# Side-chain replacements in a minibinder against a PqqD family protein

The target was a PqqD family protein from Aromatoleum sp., and the binder was a 90-residue miniprotein. All structures and binding effects were predicted, not measured, and may be mistaken.

Target sequence: MRSVTKNHDYAPTVLPDGSWILFNAETASTVVVTPPAGIYWELCDGVRTQSAIFRTMCQLYPEQSSETIRTDIDRMTEQLADLGLLQVGTFLSVMEA

Starting design: NPPDPVLKKSIKFQLRVRKSKVPKVVKKFGKDYKTVKVVPMFLGSGSSSDSDSSDDSDGSGYYEVIIRLLNVTDDDDEYAYLHFELSRVN

In the starting model, binder strand 2 paired with the target's backbone at V32 and T34, through binder K37 and V39. Binder M41 and F42 lay against the target's helices, near P36, I69 and M76. On strand 1, binder I11, F13 and L15 covered a patch including target L15, P16, I21 and F23. Binder helix 1 met the target's E26–A28 segment, and binder Y62 rested on target Q79 and L83.

Each design was made from the reference, the best design so far, and compared with it. Replacements and residues not assigned to the target belong to the binder.

## Design 1: Q14R/P40N

The Q14R/P40N variant was no different from the reference in predicted binding. On strand 2, P40 had only grazed target T34, whereas N40 packed against it and formed a hydrogen bond. Position 14, on strand 1, made no lasting contact with either side chain. Lost packing on target L83 and I21 may have offset the new bond.

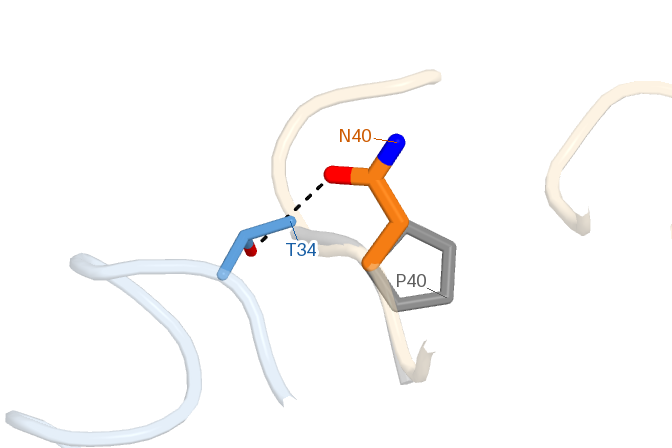
P40N beside target T34, with the old side chain gray, the new one orange and the target's residues blue. Here and below, any dashes link polar atoms that lie close in one sampled model; the text follows the consensus of the predictions, so the two can differ.

## Design 2: V38T/L86W

When V38T/L86W was introduced, predicted binding was weakened. V38 on strand 2 and L86 on strand 4 had both packed on target V32, with L86 also reaching target I21. The variant could not be placed reliably on the target. A polar threonine or a bulky tryptophan might disturb this hydrophobic patch, but their effects were not separated.

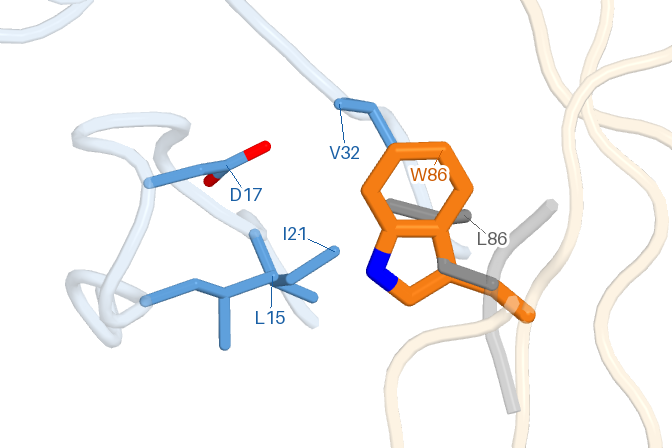
L86W with target L15, D17, I21 and V32.

## Design 3: V39Y/Y62L

With V39Y/Y62L, predicted affinity held. Y39 kept the backbone pairing of strand 2 but exchanged packing on target V33 and L80 for target V31, Q79 and L83. On strand 3, L62 gave up the tyrosine's packing and its hydrogen bond to target D82. The new ring may have covered some of the surface that Y62 vacated.

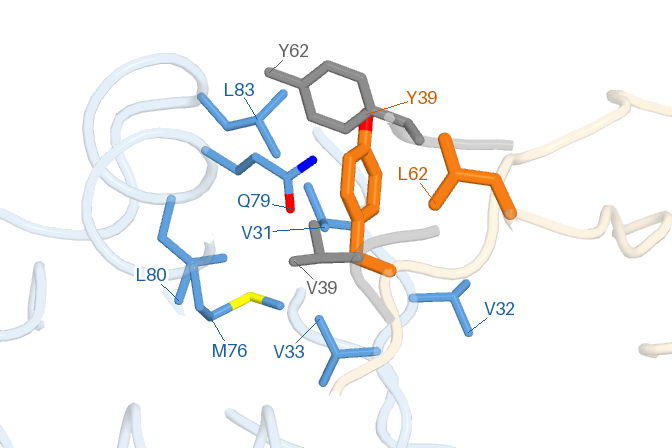
V39Y and Y62L with target V31, V33, Q79, L80 and L83.

## Design 4: L43E/Y62F

The L43E/Y62F variant was predicted to bind about as well as the reference. Loop residue 43 had skimmed target D72, and as glutamate it also brushed target R75 without forming a salt bridge. F62 lacked the hydroxyl for bonding to target D82 and lost its packing too, suggesting that these contacts contributed little.

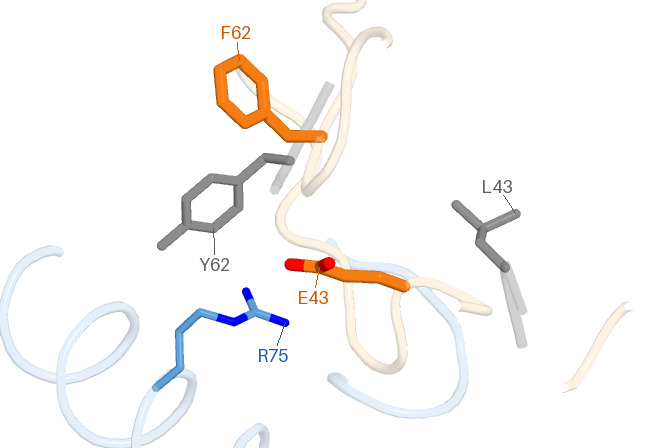
Y62F and L43E near target R75, with the old binder laid onto the new pose.

## Design 5: F13M/F42P

Introducing F13M/F42P greatly weakened predicted binding. F13 had covered target L15 and I21, while loop residue F42 had packed on target P36, Y61, Q64 and I69. No dependable binding arrangement emerged. Both aromatic rings were gone, and proline also constrains the backbone and lacks an amide hydrogen to donate, so either replacement could have been responsible.

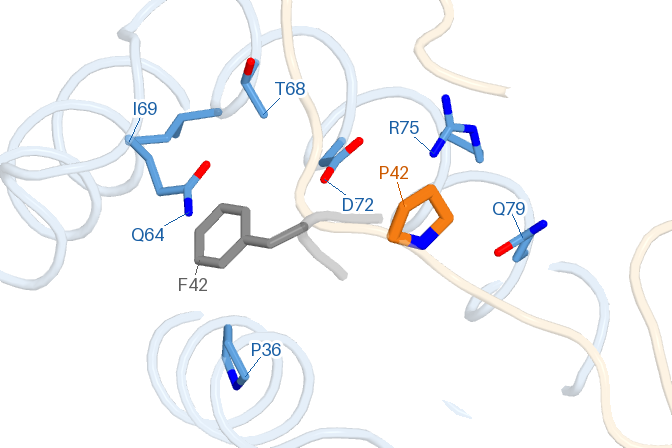
F42P near target P36, Q64, I69 and D72, with the variant laid onto the earlier design's pose.

## Design 6: Y62W

After Y62W, computed affinity stayed about level. Despite its larger ring, tryptophan made no persistent contact in place of the tyrosine's interactions with target Q79, D82 and L83. Extra aromatic surface apparently offered nothing at this position.

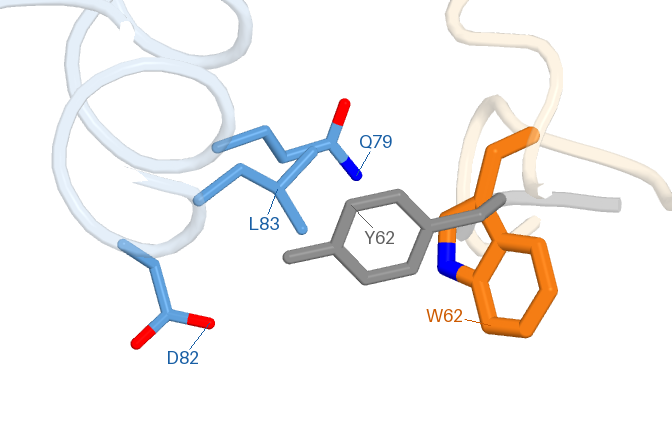
Y62W with target Q79, D82 and L83.

## Design 7: Y62S

The Y62S variant matched the reference in predicted binding. The short serine lost the same contacts with target Q79, D82 and L83. With both large and small side chains tolerated, position 62 appeared to carry little of the interface.

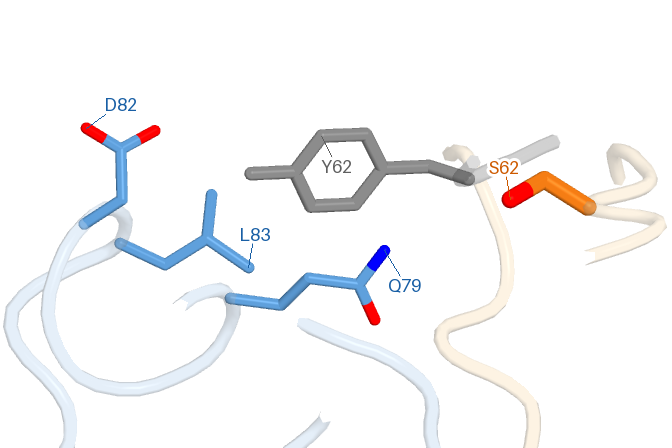
Y62S with target Q79, D82 and L83.

## Design 8: M41V

When M41V was introduced, modelled binding was weakened. At the end of strand 2, methionine had reached target P36, A37, M57, D72 and M76. Valine kept the backbone hydrogen bond to target T34 but packed only on target M76, and neighbouring F42 lost target P36 and Y61. The short, branched side chain probably could not fill the pocket between the helices.

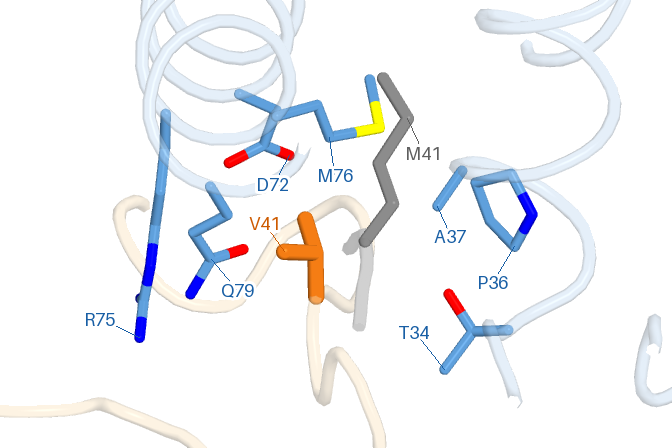
M41V with target T34, P36, A37, D72 and M76.

## Design 9: K21L/H83N

As a result of K21L/H83N, predicted affinity hardly moved. On helix 1, leucine traded the lysine's salt bridge with target E26 for packing on target F23 and A25, plausibly an even exchange. Position 83, on strand 4, had no stable contact before or after.

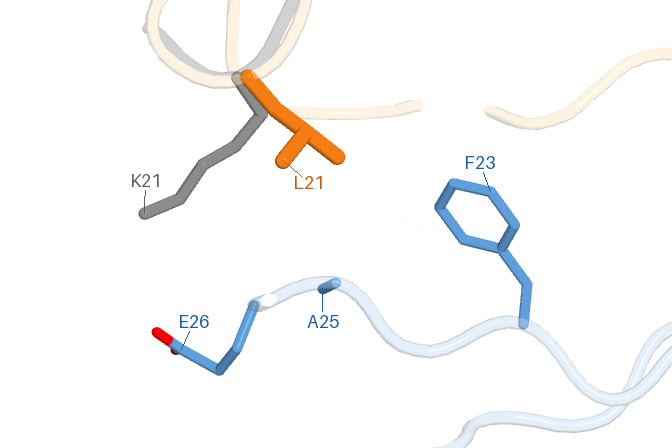
K21L with target F23, A25 and E26.

## Design 10: K37D/V39I

The K37D/V39I variant was comparable to the reference in predicted binding. D37 lost the backbone bond to target V32 and the packing on target L83. I39 maintained its own strand pairing and reached target V31, M76 and L83 instead of target V33 and L80. The contacts seemed to be redistributed without net gain.

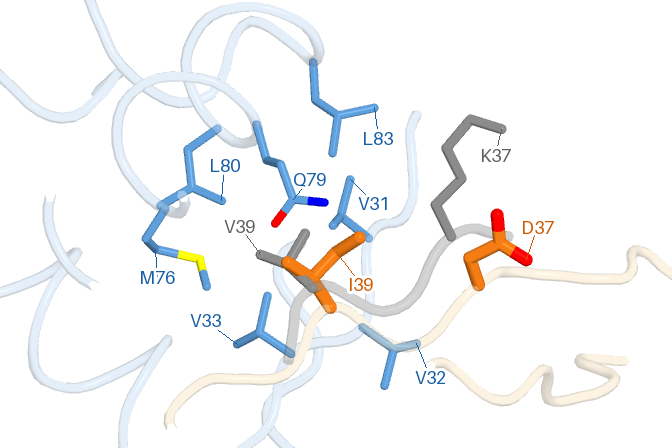
V39I and K37D with target V31, V32, V33, M76, L80 and L83.

## Design 11: F13K/K21R

With F13K/K21R in place, predicted binding was weakened. The models did not settle on a reliable complex. Arginine could in principle preserve the salt bridge to target E26, whereas lysine put a charge where F13 had covered hydrophobic target L15 and I21. F13K was therefore the likelier cause, although it was not tested alone.

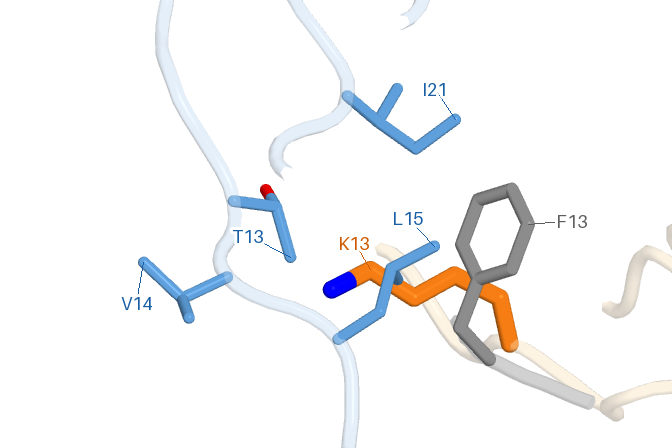
F13K near target T13, L15 and I21, with the variant laid onto the earlier design's pose.

## Design 12: P40Y

As a result of P40Y, predicted affinity increased. Tyrosine packed on target T34, which proline had scarcely reached. V36 gained target V31, while V39 lost target V33. Asparagine had also contacted target T34 in design 1 without benefit, so the broad ring may have mattered more than simply removing proline from the strand. This design became the reference.

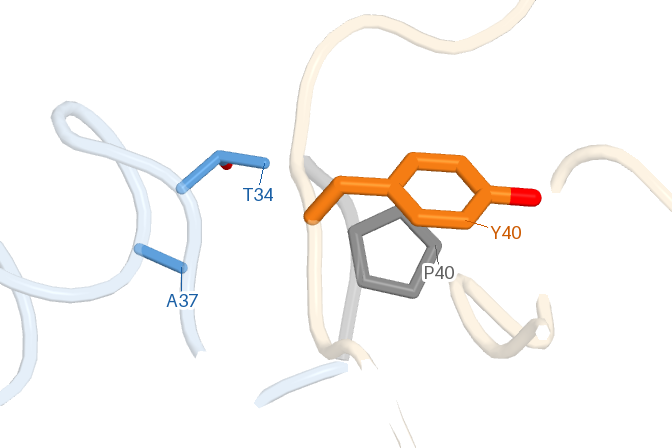
P40Y with target T34 and A37.

## Design 13: P5A

The P5A variant was no different from the reference in computed binding. Neither side chain at this N-terminal loop position engaged the target. I11 picked up packing on target L15 to no evident effect, and P5 was retained.

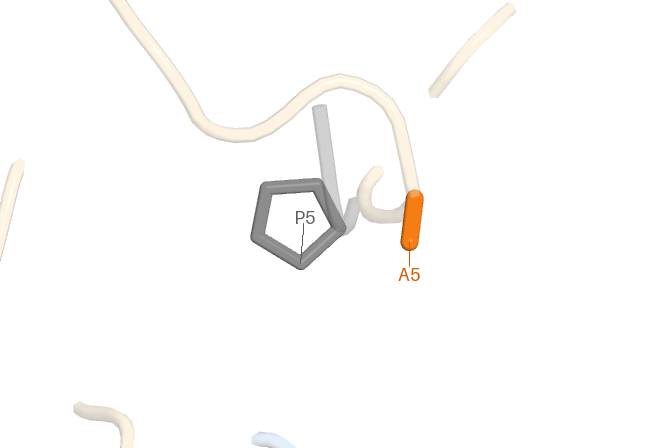
P5A, with no target residue close enough to be drawn.

## Design 14: L7A/M41I

When L7A/M41I was introduced, predicted binding fell sharply. The variant had no trustworthy placement on the target. Loop residue L7 had only brushed target D17, whereas M41 had been nestled among target P36, A37, M57, D72, I73 and M76. Isoleucine branches near the backbone, as valine does, making M41I the more plausible cause, though the pair was not separated.

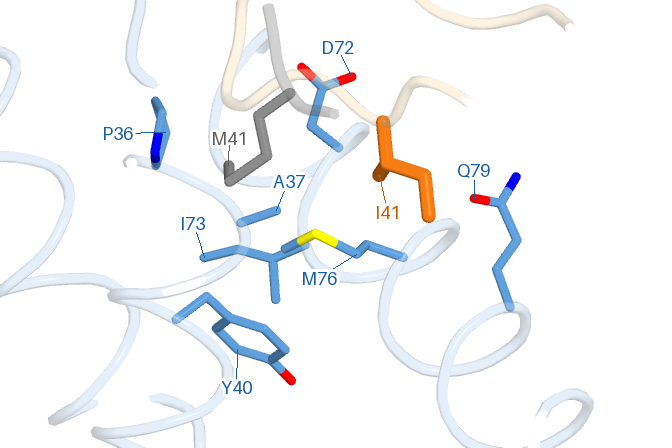
M41I near target P36, A37, I73 and M76, with the variant laid onto the earlier design's pose.

## Design 15: M41L

With M41L, predicted affinity decreased. Leucine lost the methionine's pocket contacts and only skimmed target D72, while K37 lost its backbone bond to target V32. Hydrophobicity alone was evidently insufficient. Taken with the valine and isoleucine designs, this suggested that the pocket suited a long, flexible, unbranched side chain.

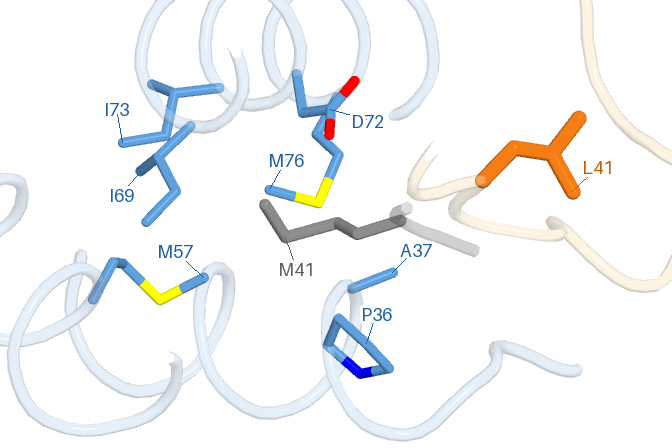
M41L with target P36, A37, M57, D72, I73 and M76.

## Design 16: F29Y/S45E

The F29Y/S45E variant was predicted to be a stronger binder than the reference. On helix 1, F29 had lain only loosely against target A28 and T30. Y29 packed on target A28 and hydrogen-bonded to both its backbone and target T30, while Y40 gained a backbone bond to target R75. Loop position 45 made no lasting contact either way, so the added hydroxyl was the likely, though unisolated, source of the gain. Both replacements entered the reference.

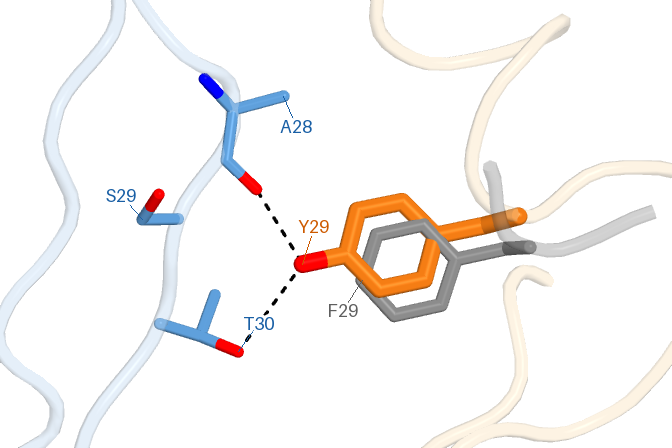
F29Y with target A28, S29 and T30.

## Design 17: V39L/Y62S

When V39L/Y62S was introduced, predicted binding improved. L39 preserved the strand pairing and the packing on target M76 and L80, and added target V31, V33 and L83. S62 lost the bond to target D82 and only grazed target Q79, and the bond from Y40 to target R75 disappeared.

Y62S alone had been neutral on the starting design, which pointed to leucine, although V39L was never tested alone. Unlike tyrosine or isoleucine, it reached new surface while also contacting target V33 and L80. Both replacements were carried forward.

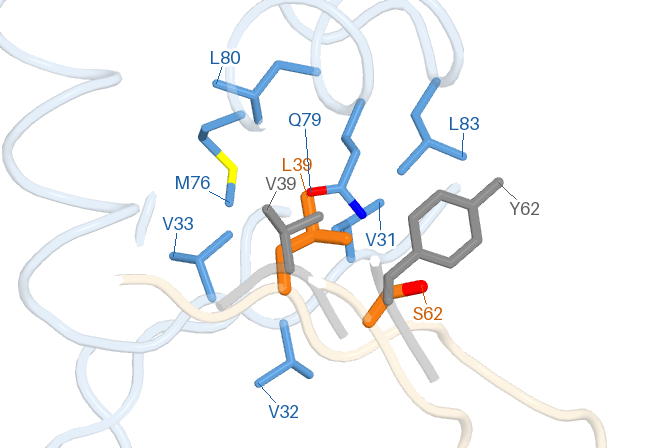
V39L and Y62S with target V31, V33, M76, L80 and L83.

## Design 18: K28M

As a result of K28M, predicted affinity decreased. On helix 1, methionine packed on target A28 just as lysine had. Farther away, V36 lost target T30, V31 and V32, while L39 and L86 gained some packing. The local contacts did not explain the decline.

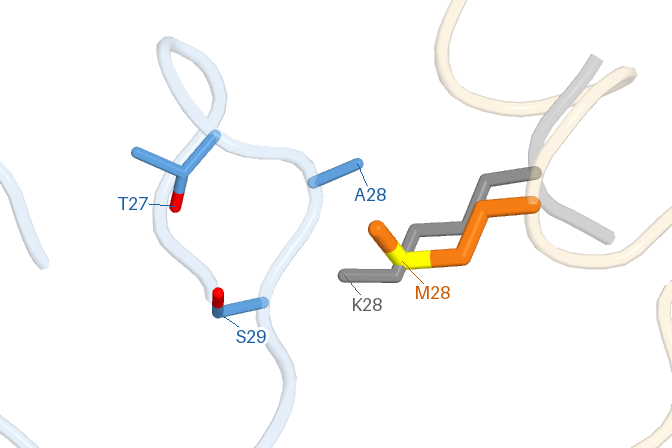
K28M with target T27, A28 and S29.

## Design 19: F42Y/L86F

The F42Y/L86F variant was predicted to be a much weaker binder than the reference. Y42 kept the backbone bond to target D72 but lost all the phenylalanine's packing, including that on target P36, M57, Y61 and I69. F86 packed on target L15, S19, I21 and V32 more extensively than leucine had, yet K37 lost its strand pairing. The hydroxyl may have been a poor fit for the largely nonpolar pocket, or the larger residue 86 may have displaced the sheet.

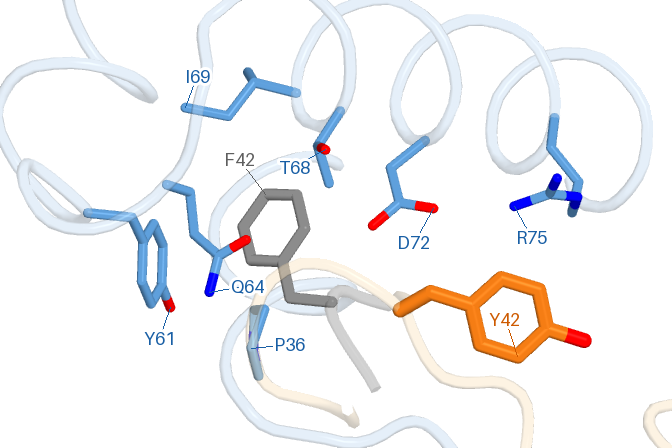
F42Y with target P36, Y61, Q64, I69 and D72.

## Final design

The best design overall was design 17, which carried F29Y/V39L/P40Y/S45E/Y62S. It was predicted to bind far better than the starting design, and its interface was modelled with confidence.

Final sequence: NPPDPVLKKSIKFQLRVRKSKVPKVVKKYGKDYKTVKVLYMFLGEGSSSDSDSSDDSDGSGSYEVIIRLLNVTDDDDEYAYLHFELSRVN

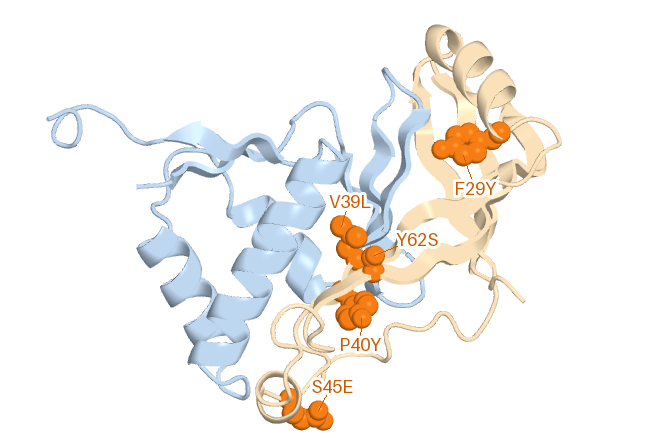
The whole final complex, with the target pale blue, the binder pale orange and the side chains that differ from the start as orange spheres.

## What the predictions favored against this target

The predictions favored a binder strand paired with the target's backbone at V32 and T34, followed by hydrophobic side chains fitted between the target's helices. Leucine suited binder position 39, spanning target V31, V33, M76, L80 and L83. Tyrosine suited position 40, against target T34. Position 41 preferred unbranched methionine, and position 42 fared best as phenylalanine, near target P36, M57, Y61 and I69.

Around this core, the best model kept F13 on target L15 and I21, V38 on target V32, and K28 beside target A28. Y29 offered a hydroxyl to the polar groups of target A28 and T30. Position 62 accepted varied side chains, and replacements at 5, 14, 21, 37, 43 and 83 were tolerated in the combinations tried.

The clearest things to avoid were branched side chains at position 41 and methionine at 28. The predictions also disfavored designs with methionine or lysine at 13, threonine at 38, proline or tyrosine at 42, or a large aromatic at 86, though each of these was seen only alongside another replacement.